# Editing a minibinder against bacterial nitric oxide synthase

Phe107 of the target, a bacterial nitric oxide synthase, presented its aromatic ring from a helix beside two acidic residues, Asp103 and Glu106.The starting design, an 87-residue minibinder, lay against this surface with two of its helices. Every complex described here was modelled, and every outcome is a prediction rather than a measurement.

Target sequence: MKRVLIAYFSRTGMTEQMAEFIAEGVRLSGNAVDLKKISTIKSEKDLEGYDGYIFGCPTYHKNMTENFKTFLFMAEKAGLKGKAGGAFGSSTHSGEAPGVIFDTMEFVFSMKMTSLGPFDLREKMVDTDEGSKACQDYGRTLGDMLG

Starting binder: MTHEEIATKRAKLLLLVLVKMKERAKEEPGQINDLHRRAKKVYEFAWKWLKQVGEKTQELLDELKPIKDKIKETYLWIKREYEKANA

The predicted pose of the binder on its target:
Amino acid sequence: MKRVLIAYFSRTGMTEQMAEFIAEGVRLSGNAVDLKKISTIKSEKDLEGYDGYIFGCPTYHKNMTENFKTFLFMAEKAGLKGKAGGAFGSSTHSGEAPGVIFDTMEFVFSMKMTSLGPFDLREKMVDTDEGSKACQDYGRTLGDMLG
Amino acid sequence: MTHEEIATKRAKLLLLVLVKMKERAKEEPGQINDLHRRAKKVYEFAWKWLKQVGEKTQELLDELKPIKDKIKETYLWIKREYEKANA
Repeated sequence: MKRVLIAYFSRTGMTEQMAEFIAEGVRLSGNAVDLKKISTIKSEKDLEGYDGYIFGCPTYHKNMTENFKTFLFMAEKAGLKGKAGGAFGSSTHSGEAPGVIFDTMEFVFSMKMTSLGPFDLREKMVDTDEGSKACQDYGRTLGDMLG
Repeated sequence: MTHEEIATKRAKLLLLVLVKMKERAKEEPGQINDLHRRAKKVYEFAWKWLKQVGEKTQELLDELKPIKDKIKETYLWIKREYEKANA
């Protein structure tokens, strides 16, 4: 059994709902999961001790939120090299935040990324059976990386 | 940390992503199609963001210009390698 951290920001609750379904997918892979809002993560030490990390941020104005950008500076210091990584978020128009987060995790943090790539989900899909299954599949696939 | 320091660190982070993509493209030329697709998205994200930041003050615009130029230069290198491979 390995441990996964899902760290996220959510303004309207849509990204939080995705995080909850992704966490269920991690549990279905036989792994432990912690869900944490980035507001509760005070230093890079709070990121230590996990085998996999999934970071979530909604897309606003084709960008990630300012507090999530600050979170990424902290995460850079946490020594995540070689850990499993994934990124997700909700969007209404376009979903650029997960892709930039994913590429930062891969190329700057040197993490081992999920084969599913970044995961953007339209807000209207979050409350659907298809959307919840996609979130669970994302979490399960990352959890299966851990072995 | 000031707004200017945050903006500079953010711009440098986006540049670093592109530099690392360029390094990967040199080491693994077979990944060039995927790396170009991803680099294009990072570049467009960074360029749009830097335009918005530059509307705030001339001083910040001048400070970020070298980073902005390097972002463009790095992306164009990746784009040229993509074009060579698909000629």

Each candidate was made from the template, the best design at that point, and compared with it.

## L35A

Binder Leu35, in the second helix, rested against target Phe107. With alanine in its place, the candidate scored far below the template. No reliable pose emerged, so the reason is an inference: a lone methyl group probably could not cover the ring as leucine had.

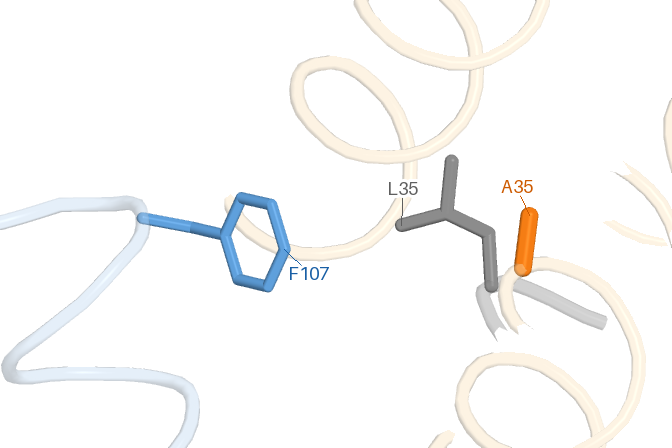
L35A beside target Phe107, with the old side chain gray, the new one orange and the target's residues blue. In every panel, a dashed line is a polar contact in that particular model; the discussion ignores those that don't recur across predictions.

## R38F

Arg38, in the binder's second helix, formed salt bridges with target Asp103 and Glu106 and also touched Phe107. Phenylalanine here was strongly disfavored by the calculation, and the binder could not be placed with confidence. A ring cannot pair with carboxylates, so losing both salt bridges was the likely cost.

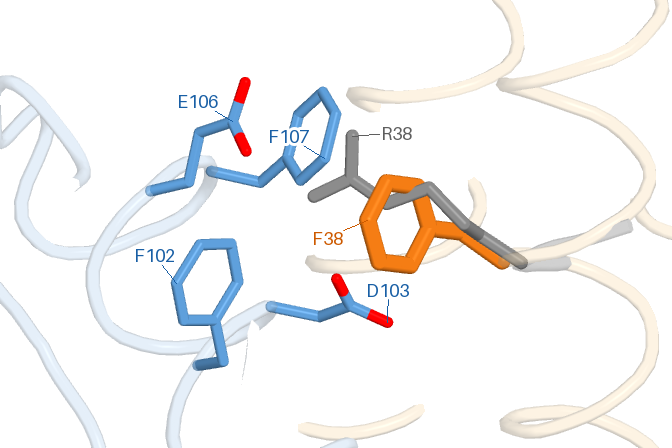
R38F laid onto the template's pose, with target Phe102, Asp103, Glu106 and Phe107.

## V17L

Binder Val17, in the first helix, only grazed target Asp103, Thr104, Phe107 and Val108. When it became leucine, the modelled interface deteriorated. Leu17 did pack against Asp103, Phe107 and Val108, but binder Leu13 lost target Thr104 and binder Lys48 lost target Lys62. The extra bulk may have pushed the helices out of position.

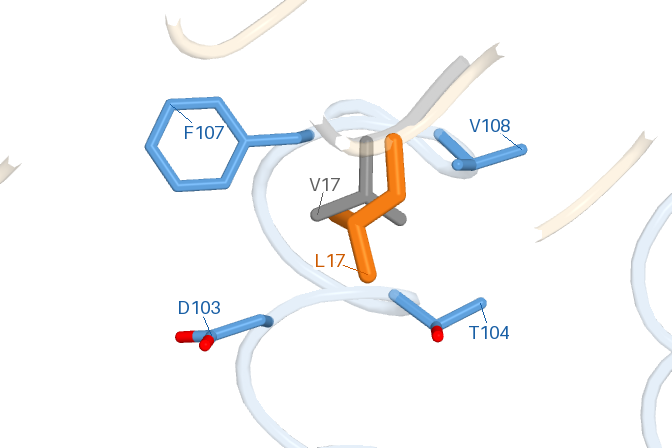
V17L among target Asp103, Thr104, Phe107 and Val108.

## I6K

Near the start of the binder's first helix, Ile6 brushed target Phe73. A lysine there scored about level with the template and was not kept. It found no lasting partner on the target, suggesting that one marginal side chain had replaced another.

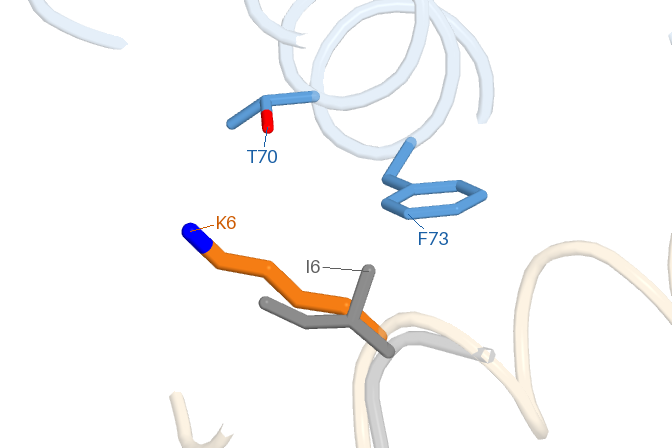
I6K near target Thr70 and Phe73.

## L16F

Leu16, in the binder's first helix, lay against target Val108. The phenylalanine candidate was far inferior by the score. Phe16 still met Val108, and binder Phe45 gained a contact with target Lys62, so the contacts do not explain the drop.

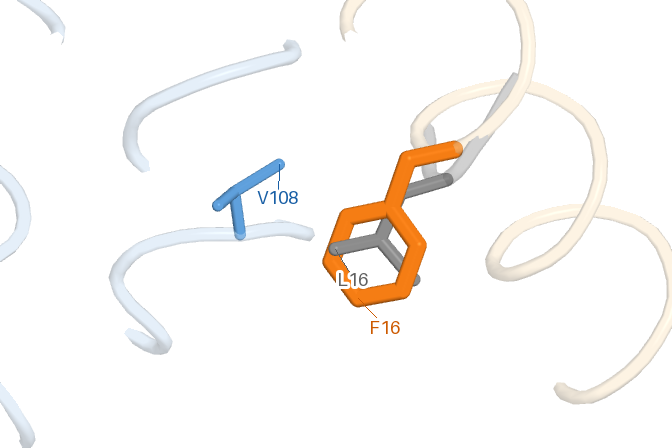
L16F next to target Val108.

## R24M

Binder Arg24, in the first helix, paired its charge with target Glu106 while leaning on Phe107. Changing it to methionine made the modelled interface deteriorate sharply. Met24 hardly reached Phe107, although binder Phe45 picked up target Lys62. The lost salt bridge and thinner cover over the ring probably both mattered.

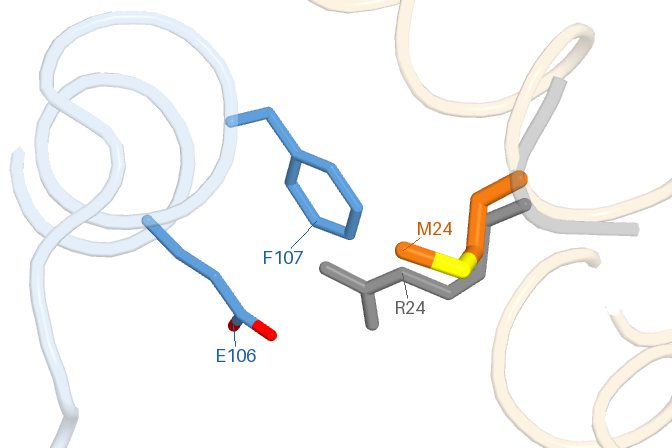
R24M with target Glu106 and Phe107.

## R24T

The same arginine, spanning target Glu106 and Phe107, was next replaced by threonine. This candidate fell far below the template and gave no dependable pose. With both a long nonpolar residue and a short polar one disfavored, the position seemed to need reach and positive charge together.

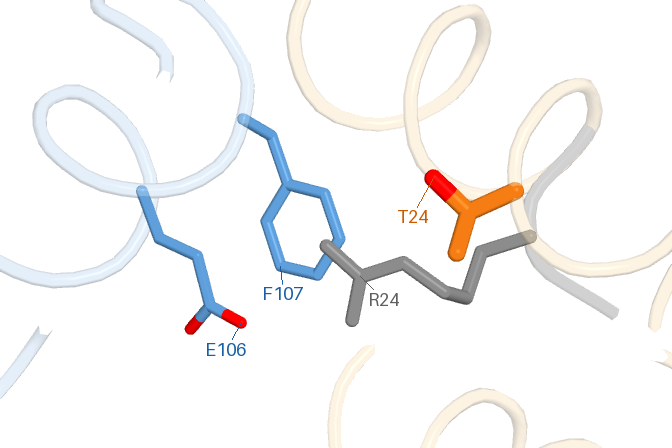
R24T with target Glu106 and Phe107.

## W49H

Trp49, in the binder's second helix, made only glancing contact with target Asn63 and Lys69. With histidine there, the modelled interface improved greatly, and the candidate became the template.

His49 itself held no steady contact. Elsewhere, binder Phe45 gained target Glu96, and binder Arg10 settled against target Met64 while giving up its salt bridge to Glu66. The bulky indole may have hindered its neighbors' approach while contributing little itself.

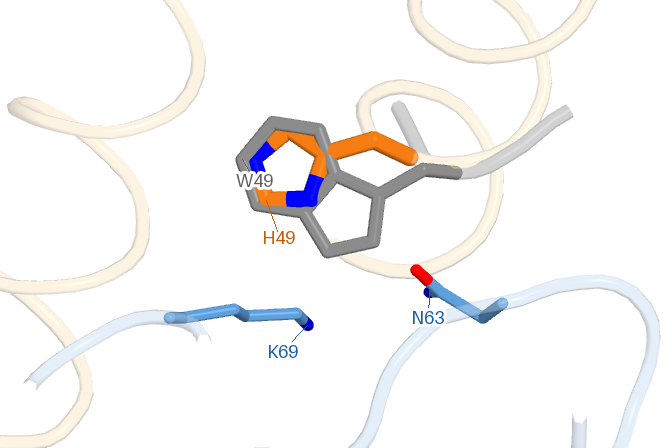
W49H near target Asn63 and Lys69.

## K20F

Binder Lys20, in the first helix, lay against target Phe107. The calculation heavily disfavored phenylalanine at this position, and no trustworthy pose was found. Two aromatic rings can pair well, but a rigid ring may not have fitted where a flexible chain had.

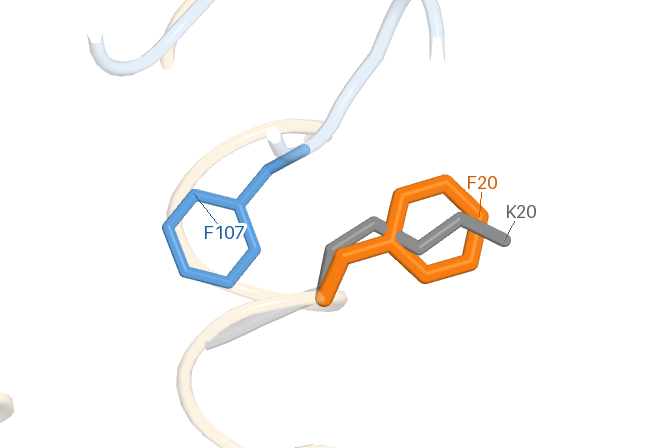
K20F laid onto the template's pose, with target Phe107.

## M1F

Met1, in the loop at the binder's amino terminus, touched target Phe73. The candidate with phenylalanine scored below the template. Phe1 sat on target Thr70 instead, and binder Arg10 lost target Met64. Trading an aromatic partner for a small polar one was probably a poor exchange.

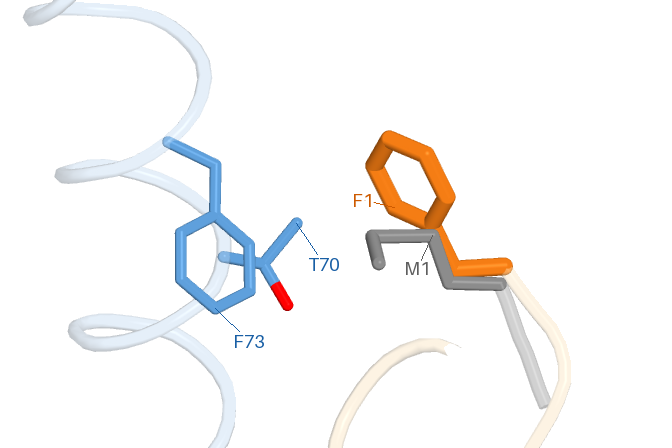
M1F with target Thr70 and Phe73.

## K9M

Lys9, in the binder's first helix, also rested on target Phe73. Methionine proved inferior by the score. Met9 kept that contact, but binder Met1 lost Phe73 and binder Phe45 lost target Glu96. The more hydrophobic chain apparently added nothing to offset these losses.

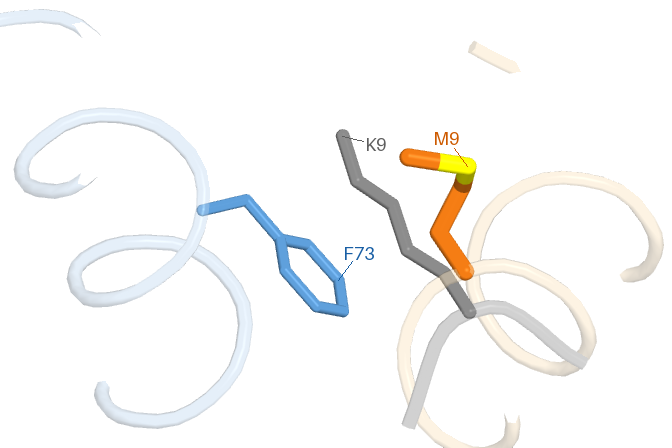
K9M beside target Phe73.

## K48N

Binder Lys48, in the second helix, pressed against Lys62 in a target loop, bringing two positive charges close. Asparagine was favored by the calculation, and the edit joined W49H in the template.

Asn48 hydrogen-bonded to the backbone of target His61 and Lys62. Binder His3 also gained a hydrogen bond to target Glu66, while binder Ile6 and Val17 packed against target Lys69 and Thr104, respectively. The neutral amide likely helped both by relieving repulsion and by engaging the loop's backbone.

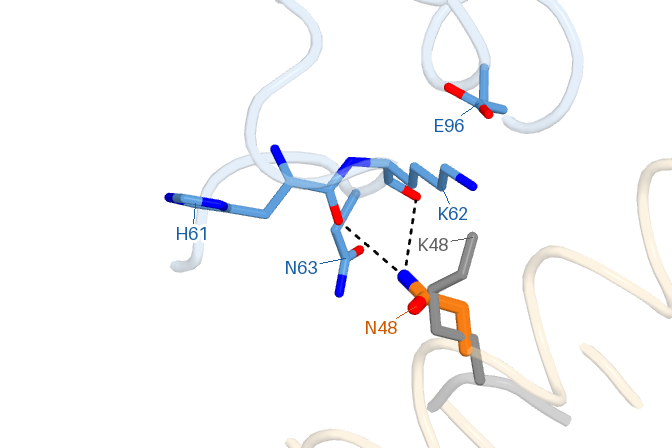
K48N with target His61, Lys62, Asn63 and Glu96.

## R10F

Arg10, in the binder's first helix, now lay against target Met64 and Lys69. Its replacement by phenylalanine scored above the template and was carried forward.

Phe10 kept both partners and added target Phe73. Binder His3 packed against target Glu66, and binder Ile6 against Glu66 and Thr70. A methionine, an aromatic ring and a lysine's hydrocarbon stem form a largely nonpolar patch, which plausibly suited phenylalanine better than a second positive charge beside Lys69.

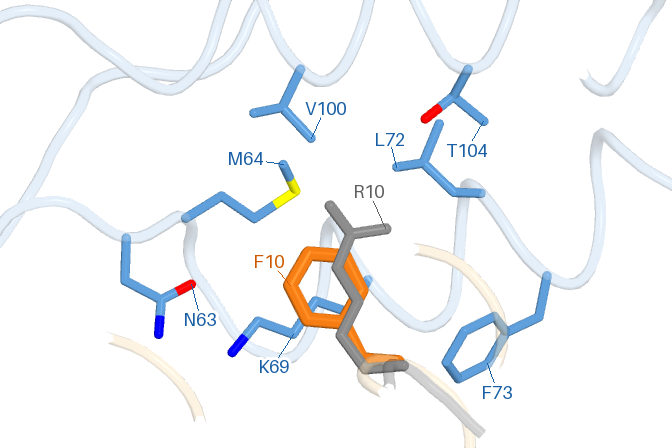
R10F among target residues including Met64, Lys69, Leu72 and Phe73.

## I6K on the updated template

By this stage binder Ile6 was in contact with target Glu66, Lys69 and Thr70. Lysine left the score essentially unchanged, and isoleucine stayed. Lys6 touched Glu66 and Phe73 and hydrogen-bonded to Thr70, but binder His3 let go of Glu66, and binder His49 lost a hydrogen bond it had by then formed with target Asn63. Gains and losses seemingly cancelled.

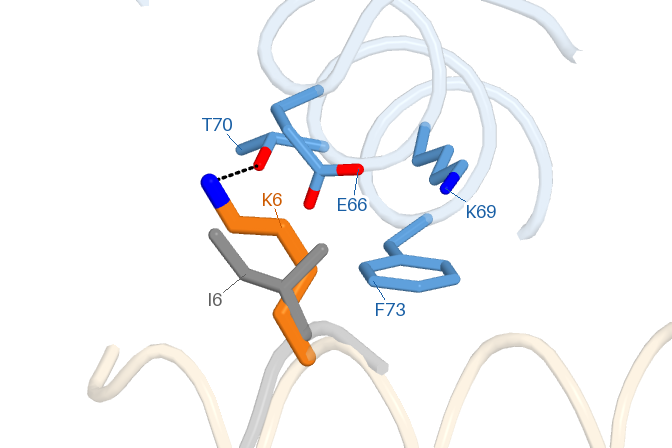
I6K with target Glu66, Lys69, Thr70 and Phe73.

## K20E

Binder Lys20, still against target Phe107, had its charge reversed with glutamate. The calculation showed no clear preference, so the template stood. Glu20 kept the contact with the ring. Alongside K20F, this suggested that a slim, flexible chain mattered more here than its charge.

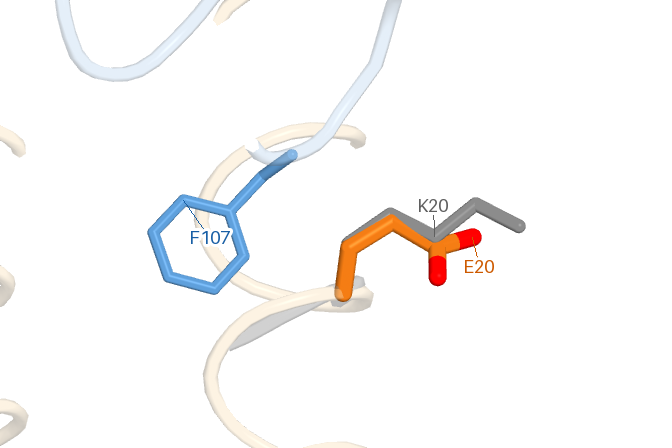
K20E beside target Phe107.

## F10D

Binder Phe10, nestled among target Met64, Lys69 and Phe73, was changed to aspartate. The candidate scored on a par with the template and was not adopted.

Asp10 retained only Lys69, now with a salt bridge. Binder Leu13 lost target Leu72, and binder His49 lost its bond to target Asn63. Charge pairing may have compensated for the lost packing, offering another way to suit the patch where arginine had sat.

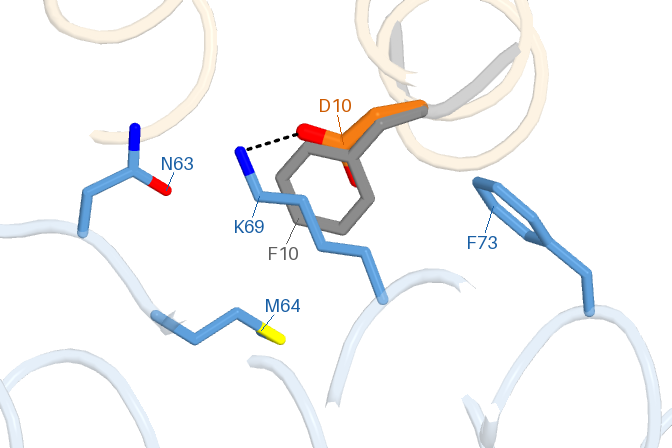
F10D with target Asn63, Met64, Lys69 and Phe73.

## L16Y

Binder Leu16, against target Val108, was exchanged for tyrosine. The modelled interface held roughly steady, and leucine was retained. Tyr16 still met Val108, while binder Leu13 lost target Phe73. Ring size alone therefore seems unlikely to explain the L16F result; the hydroxyl or the changed template may account for the difference.

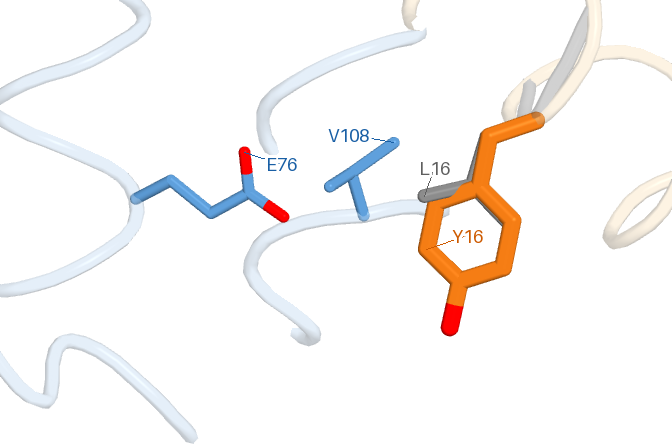
L16Y near target Glu76 and Val108.

## The design with W49H, K48N and R10F

The best design overall was the R10F candidate, which also carried W49H and K48N. It scored far above the starting binder, and its interface was predicted with confidence.

Final binder: MTHEEIATKFAKLLLLVLVKMKERAKEEPGQINDLHRRAKKVYEFAWNHLKQVGEKTQELLDELKPIKDKIKETYLWIKREYEKANA

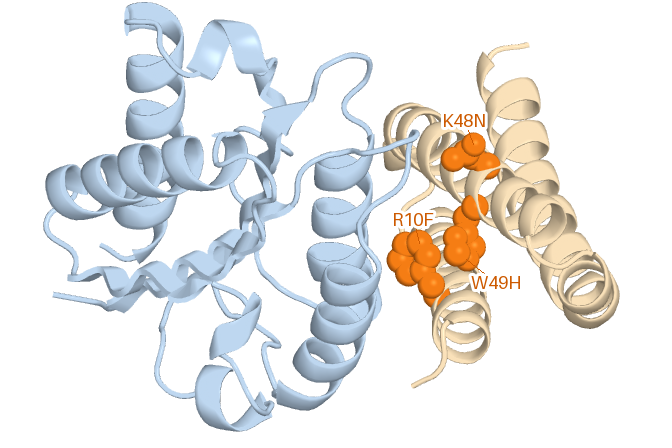
The whole final complex, with the target pale blue, the binder pale orange and the side chains from R10F, K48N and W49H as orange spheres.

## What this target wants from a binder

The predictions favored surrounding target Phe107 with binder Lys20, Met21, Arg24, Leu35 and Arg38, the two arginines also pairing with the neighboring acids. Removing either arginine, shortening Leu35 to alanine or placing phenylalanine at position 20 was strongly disfavored, although position 20 accepted glutamate.

Around target Met64, Lys69 and Phe73, the calculation preferred phenylalanine to arginine at binder position 10, with aspartate about equal to phenylalanine. Along the target loop from His61 to Asn63, it favored modest polar side chains, Asn48 and His49, over a like-charged lysine and a bulky tryptophan. Binder Leu13 and Phe45 packed broadly in the models but were never edited.

Added bulk or hydrophobicity was no general route to better predicted binding: M1F, K9M, L16F and V17L all touched the target, yet each scored below its template.